The target is the putative mRNA interferase YoeB from the Bacteroidota/Chlorobiota group.

Target sequence: MRLVRLDPDAVRDLAWWKGRHPQSVHKVVDLIDSIQHRPFDGPGNPEPLIGQLKGLWSRRIDDTHWLVYDVTADGIRVLACRYKLDEG

Starting nanobody binder, numbered sequentially along its chain: DVQLQESGGGSVQAGGSLTLSCTASGLIFYDYVMGWYRQAPGKERELIATILFGVTLEYKDSVQGRFIITRDNTGDNTKSTVTLQMNRLKPEDTAVYYCNTRNLFTGEETWGQGTRVTVSS

Structure prediction before any mutation:
Amino acid sequence: MRLVRLDPDAVRDLAWWKGRHPQSVHKVVDLIDSIQHRPFDGPGNPEPLIGQLKGLWSRRIDDTHWLVYDVTADGIRVLACRYKLDEG
Amino acid sequence: DVQLQESGGGSVQAGGSLTLSCTASGLIFYDYVMGWYRQAPGKERELIATILFGVTLEYKDSVQGRFIITRDNTGDNTKSTVTLQMNRLKPEDTAVYYCNTRNLFTGEETWGQGTRVTVSS
């Protein structure tokens, strides 16, 4: 089981969720728990990212927001949890 | 205000096990990282393990695999119990162990009174 590190940006994103929609903090933490146990499978439709974010992964939080994370042999780094990927 | 109540310390022979427990009250469960730190005589206080909700964040390298941190996640948003299961204890694990809470957003901390763990060879 890999240990999880939250980037300062991800902590700021959680603070934003708490202020606007506190129940979303629960959802984000539950996704991070899932990533810790199964980094490439599970809830939130895990997908590898492309382009500038190539090498990172995403999980969907809601219709317009994603959790962005990196998986290495040493651990999991959560870079953001209010990221917008809806570019389609 | 956050209040902490620690228990579970004591004396044990090398190779033995102990379980530390810490109950925090007066907090909003999802806002706080909880953890255990220790301080041996003549040394600096050091992080042992931290946990946010059900997600383990950190272990000190020398305890990883021997110590297991868990946290009660069953929906009591005003109380939280964190447990440190310490296995295969060594004399160098002898220290006062402190429970800590840290508000994830503000950084505000609360420390327990400490519980002594003694491991004899």
């Amino acid at each position: 089981m890999r240990l999880v590190r939250l980037d300062p940006d991800a902590v700021r994103d959680l603070a934003w969720w708490k202020g606007r929609h506190p129940q979303s903090v629960h959802k984000v933490v539950d996704l991070i728990d899932s990533i810790q146990h199964r980094p490439f499978d599970g809830p939130g439709n895990p997908e590898p990212l492309i382009g500038q974010l190539k090498g990172l992964w995403s999980r969907r939080i809601d219709d317009t927001h994603w959790l962005v994370y990196d998986v290495t042999a040493d651990g999991i780094r959560v870079l953001a949890c209010r990221y917008k990927l809806d570019e389609g | 205000d956050v209040q902490l109540q620690e228990s579970g310390g004591g004396s044990v022979q090398a190779g033995g096990s102990l379980t530390l427990s810490c109950t925090a009250s007066g907090l909003i469960f999802y806002d706080y990282v909880m953890g255990w730190y220790r301080q041996a005589p003549g040394k600096e206080r050091e992080l042992i393990a931290t946990i946010l909700f059900g997600v383990t964040l950190e272990y000190k390298d020398s305890v990883q695999g021997r110590f297991i941190i868990t946290r009660d996640n069953t929906g009591d948003n005003t109380k939280s119990t964190v447990t440190l299961q310490m296995n295969r204890l060594k004399p160098e694990d002898t220290a006062v162990y402190y429970c800590n809470t840290r508000n994830l957003f503000t950084g505000e901390e609360t420390w327990g009174q400490g519980t002594r763990v003694t491991v004899s060879s």

All structures and effects on binding described here are computed rather than measured.

## Design 1

Is the binder with Tyr30 to Phe and Phe105 to Leu predicted to retain less affinity than the reference, meaning the best design so far?

Result: Yes, far less. In the reference, Tyr30 in CDR1 rests against target Val25 and His26 and hydrogen-bonds to His26, while Phe105 in CDR3 covers target Leu14, Ala15 and Lys18. The replacements remove a hydroxyl and an aromatic ring, and no reliable complex emerges. Either loss could be responsible.

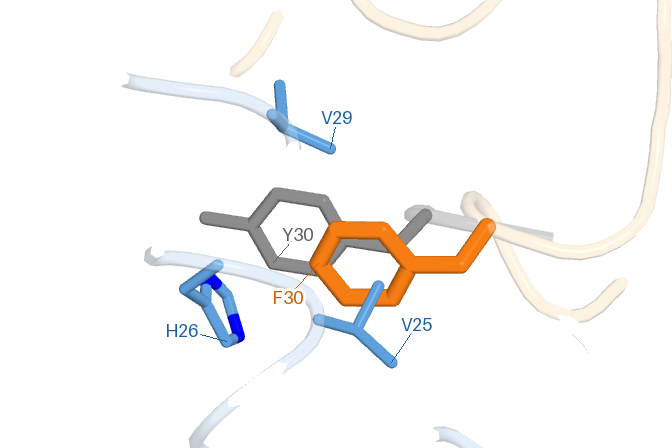
Tyr30 to Phe beside target Val25, His26 and Val29, with the old side chain gray, the new one orange and target residues blue. Throughout, dashed lines are the polar contacts of just the one model drawn; the description keeps to bonds found in a majority of the models.

## Design 2

What effect does Leu57 to Ser have on affinity?

Result: Predicted affinity increases, and this becomes the reference. Leu57 in CDR2 only grazes target Leu3 and Val4, whereas serine hydrogen-bonds to the backbone of Val4, on a strand. Binder Leu52 also gains contact with target Leu6, and binder Val55 with target Gln36. A small polar group probably lets CDR2 settle closer.

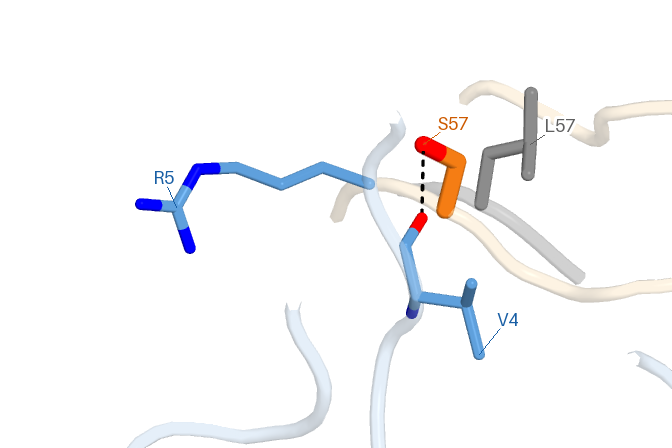
Leu57 to Ser beside target Val4 and Arg5.

## Design 3

How does the binder fare with Thr56 to Arg and Tyr59 to Asn?

Result: It probably underperforms the reference by a wide margin. Both original CDR2 side chains lie against target Leu3, and the backbone of Thr56 hydrogen-bonds to target Val4 and Gln36. The variant cannot be placed with confidence, perhaps because charged and polar groups cover a leucine poorly.

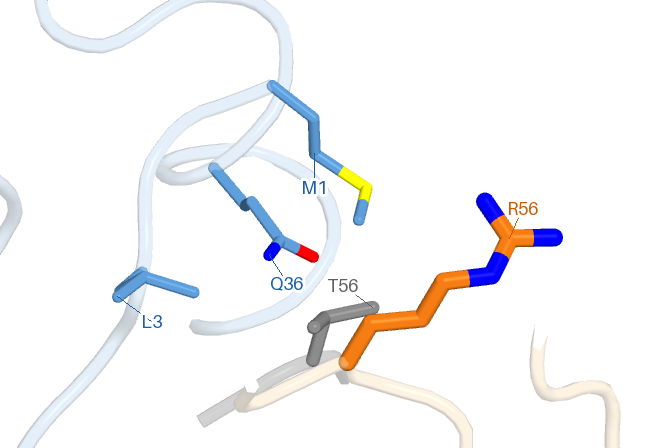
Thr56 to Arg near target Met1, Leu3 and Gln36.

## Design 4

Does the variant with Tyr30 to Pro and Phe53 to Tyr retain less affinity?

Result: Yes, it is predicted to hold much less. In the reference, Tyr30 touches target Val25, His26 and Val29, and Phe53 in CDR2 meets target Leu14 and Val29. The variant's placement is uncertain. Proline may distort CDR1, or the new hydroxyl may sit badly among nonpolar helix residues.

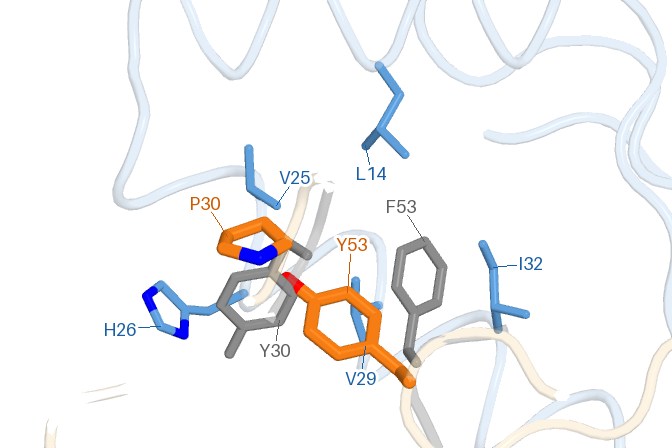
Tyr30 to Pro and Phe53 to Tyr, overlaid on the reference pose near target Leu14, Val25, His26 and Val29.

## Design 5

What do Tyr30 to Leu and Ser57 to Asp do to affinity?

Result: Computed affinity decreases sharply, with no dependable binding arrangement. Leucine cannot make Tyr30's hydrogen bond to target His26. Aspartate, unlike serine, normally cannot donate a hydrogen bond, and may be unwelcome beside the backbone of target Val4.

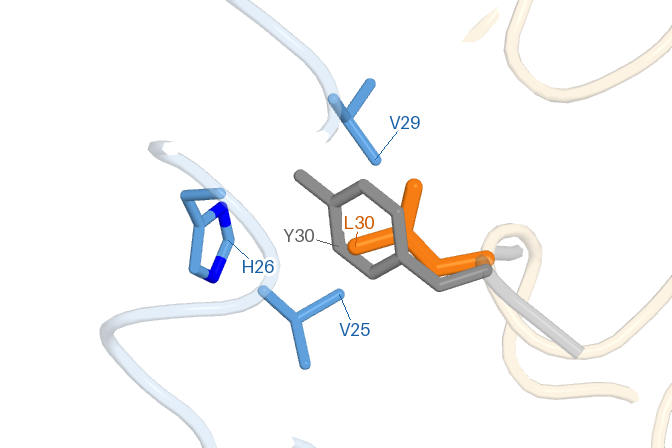
Tyr30 to Leu, overlaid on the reference pose near target Val25, His26 and Val29.

## Design 6

How do Phe53 to Val and Phe105 to Tyr affect the binder?

Result: It probably falls far below the reference. Phe53 spans target Leu14 and Val29, and Phe105 lies on target Val11, Leu14 and Ala15. No trustworthy complex forms after the change. Valine may be too short, or tyrosine too polar, for this hydrophobic surface.

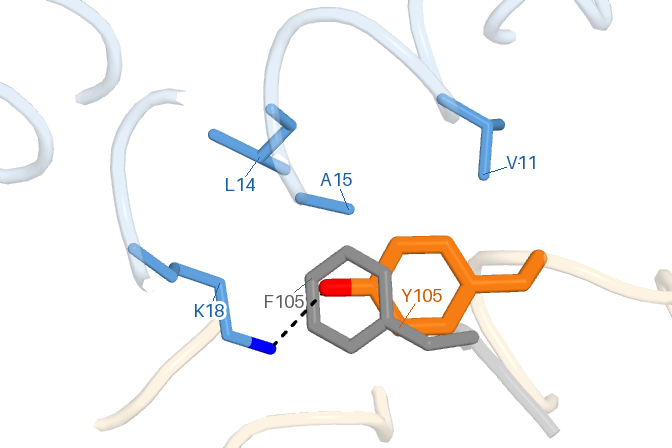
Phe105 to Tyr near target Val11, Leu14, Ala15 and Lys18.

## Design 7

Does the variant with Tyr30 to Leu alone retain less affinity?

Result: Yes, it is predicted to retain less. Leucine still reaches target Val25 and Val29 but loses both the packing and the hydrogen bond with His26. The drop is milder than in design 5, suggesting that Asp57 adds a cost of its own there.

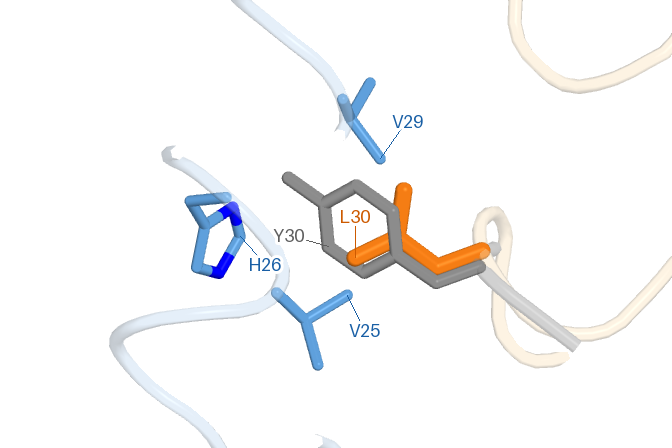
Tyr30 to Leu beside target Val25, His26 and Val29.

## Design 8

What is the effect of Phe53 to Trp and Gly54 to Met?

Result: Modelled affinity increases, and both replacements enter the reference. Tryptophan keeps the contacts with target Leu14 and Val29 and extends to Ile32, plausibly filling the space between the helices more fully. Met54 only skims target Asp33 and Gln36, much as glycine skims Asp33, and binder Val55 loses its Gln36 contact.

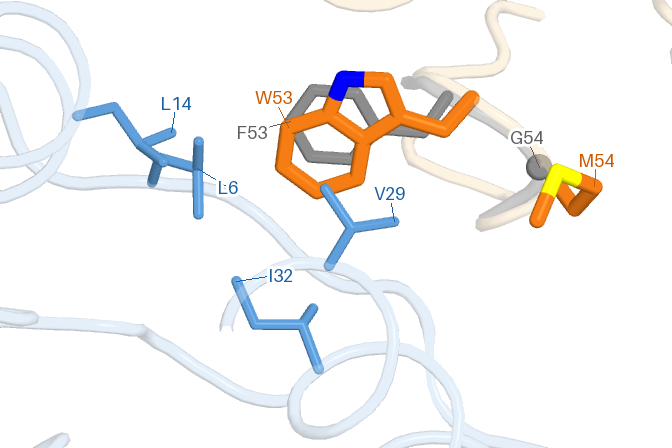
Phe53 to Trp and Gly54 to Met near target Leu6, Leu14, Val29 and Ile32.

## Design 9

How does the binder fare with Trp53 to Phe, keeping Met54?

Result: It probably underperforms the reference. Of target Leu14, Val29 and Ile32, the smaller ring holds only Val29, although binder Val55 regains target Gln36. This reversal isolates a contribution from tryptophan, most likely through its broader hydrophobic contact.

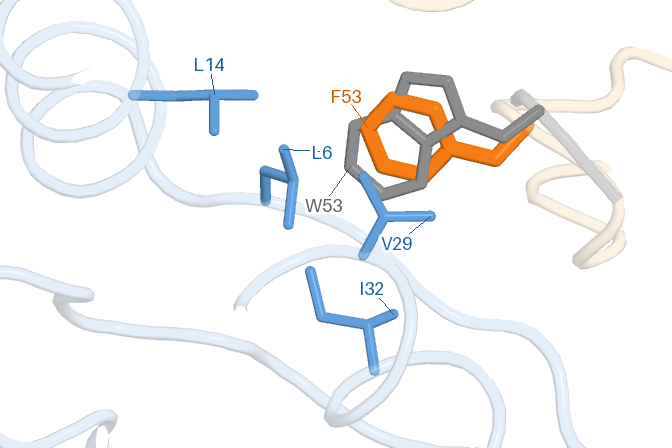
Trp53 to Phe among target Leu6, Leu14, Val29 and Ile32.

## Design 10

Does the variant with Ser57 to Arg and Glu58 to Gln retain less affinity?

Result: Yes, far less by prediction, and its position on the target is unresolved. Glu58 in CDR2 hardly meets target Leu3, whereas Ser57 bonds to the backbone of target Val4. Crowding by arginine is plausible, but the replacements are not tested separately.

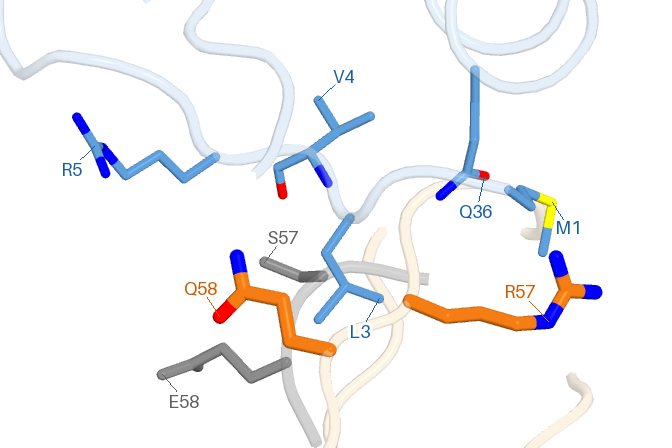
Ser57 to Arg and Glu58 to Gln, overlaid on the reference pose near target Leu3, Val4 and Arg5.

## Design 11

How does affinity respond to Trp53 to Phe and Ser57 to Met?

Result: Predicted affinity decreases greatly. Phe53 again keeps only target Val29. Methionine gives up the hydrogen bond to target Val4, merely brushing it and Leu3, and binder Leu52 loses target Leu6. The loss exceeds that of design 9, which supports a role for serine in seating CDR2.

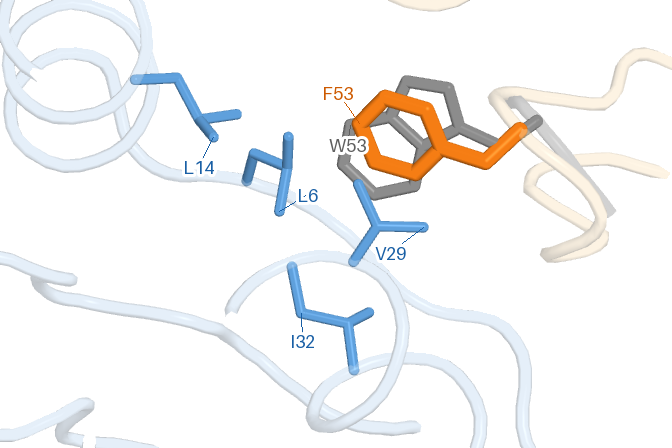
Trp53 to Phe with target Leu6, Leu14, Val29 and Ile32.

## Design 12

How do Val55 to His and Glu58 to Leu affect the binder?

Result: It probably does much worse than the reference. Val55 in CDR2 nestles against target Val4, Ile32 and Asp33, while Glu58 is peripheral. The variant has no convincing fit, possibly because histidine is too large and polar for valine's place, though Leu58 may contribute.

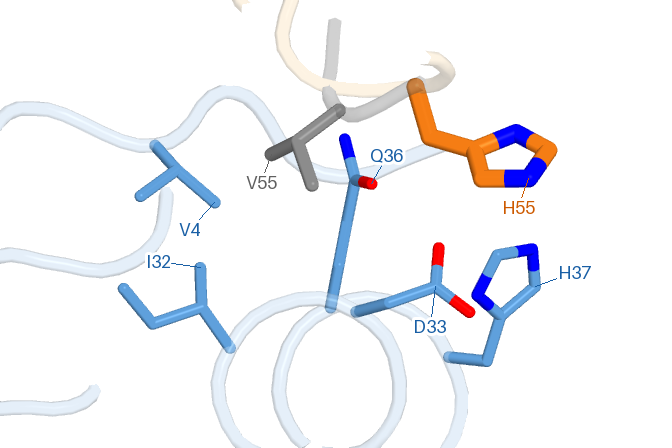
Val55 to His near target Val4, Ile32, Asp33 and Gln36.

## Design 13

Does the variant with Thr56 to Leu and Tyr59 to Val retain less affinity?

Result: No, it is predicted to hold more, and both replacements are carried forward. Leu56 preserves the backbone hydrogen bonds to target Val4 and Gln36 but no longer packs against Leu3, which Val59 still covers. Binder Leu104 gains target Leu6. The local contacts do not clearly explain the gain, and neither replacement can be credited alone.

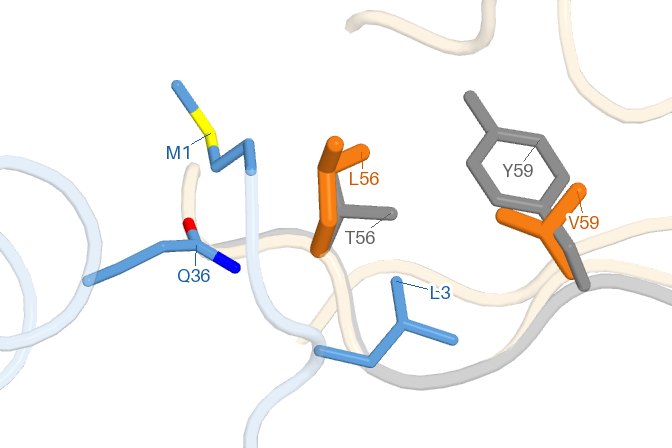
Thr56 to Leu and Tyr59 to Val near target Met1, Leu3 and Gln36.

## Design 14

What effect does Leu104 to Arg have on affinity?

Result: Computed affinity falls steeply. Leu104 in CDR3 sits against target Leu6 and Val11, and with arginine there is no credible docking. A long, charged side chain probably suits these nonpolar neighbours poorly.

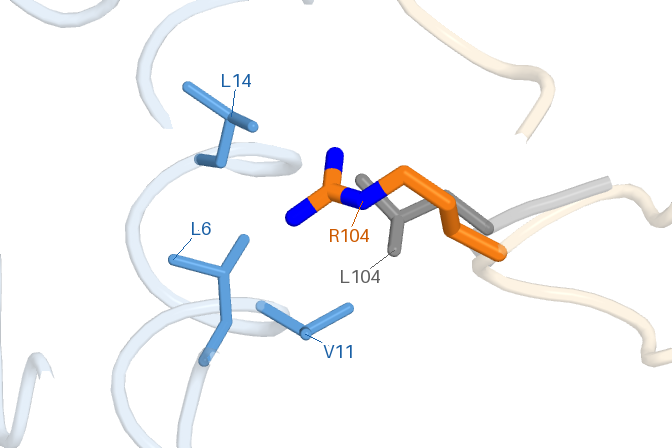
Leu104 to Arg, overlaid on the reference pose near target Leu6, Val11 and Leu14.

## Design 15

How does the binder fare with Asp31 to Gly and Leu104 to Asp?

Result: It probably trails the reference badly, with no reliable placement. Glycine removes the CDR1 salt bridge to target Lys18, while aspartate brings a negative charge to the position facing target Leu6 and Val11. Either could be costly.

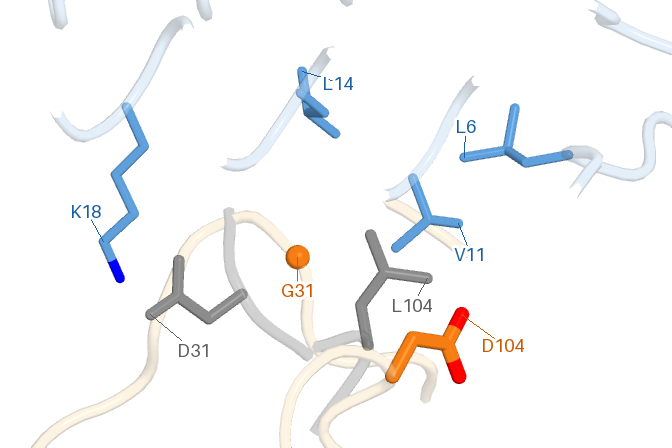
Asp31 to Gly and Leu104 to Asp, overlaid on the reference pose near target Leu6, Val11 and Lys18.

## Design 16

Does the variant with Leu104 to His retain less affinity?

Result: Yes, it is expected to retain far less. Leucine's packing against target Leu6 and Val11 gives way to an uncertain complex. Histidine is usually uncharged, so the three replacements tried here suggest that polarity or shape matters, beyond charge alone.

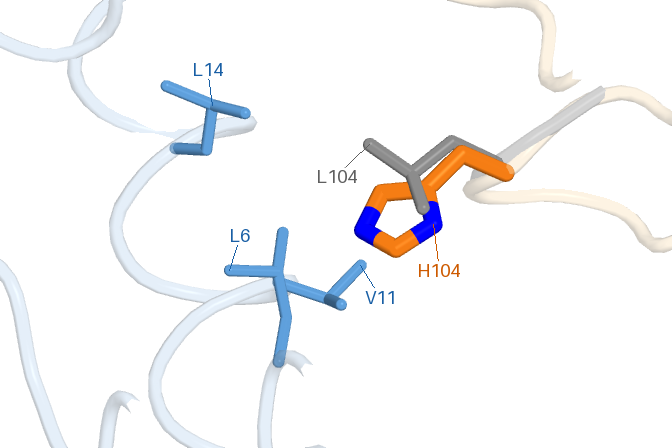
Leu104 to His, overlaid on the reference pose near target Leu6, Val11 and Leu14.

## What the predictions favor

The best binder is design 13, which carries Phe53 to Trp, Gly54 to Met, Thr56 to Leu, Leu57 to Ser and Tyr59 to Val. Its interface is confidently modelled, and it is predicted to bind far better than the starting nanobody.

Final sequence: DVQLQESGGGSVQAGGSLTLSCTASGLIFYDYVMGWYRQAPGKERELIATILWMVLSEVKDSVQGRFIITRDNTGDNTKSTVTLQMNRLKPEDTAVYYCNTRNLFTGEETWGQGTRVTVSS

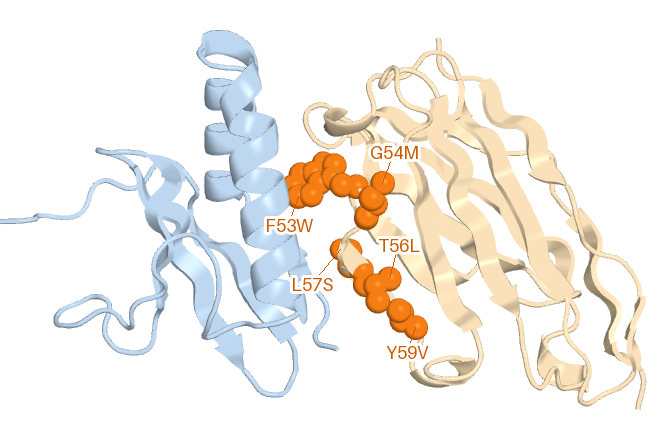
The final complex, with the target pale blue, the binder pale orange and side chains that differ from the start as orange spheres.

The predictions favor hydrophobic cover for the target's helices and neighbouring strand. Binder position 53 prefers tryptophan across target Leu14, Val29 and Ile32, and position 104 prefers leucine against Leu6 and Val11. Binder Leu52, Val55, Val59 and Phe105 complete this surface, although none is tested alone. Tyrosine is favored at position 30, where it covers target Val25, His26 and Val29 even though the final model lacks its earlier hydrogen bond.

The polar anchors are binder Ser57 and the backbone of position 56, both bonded to target Val4, along with binder Asp31 paired with target Lys18. The predictions argue against smaller side chains at binder positions 30 and 53, bulky or charged ones at 57, and polar or charged ones at 104.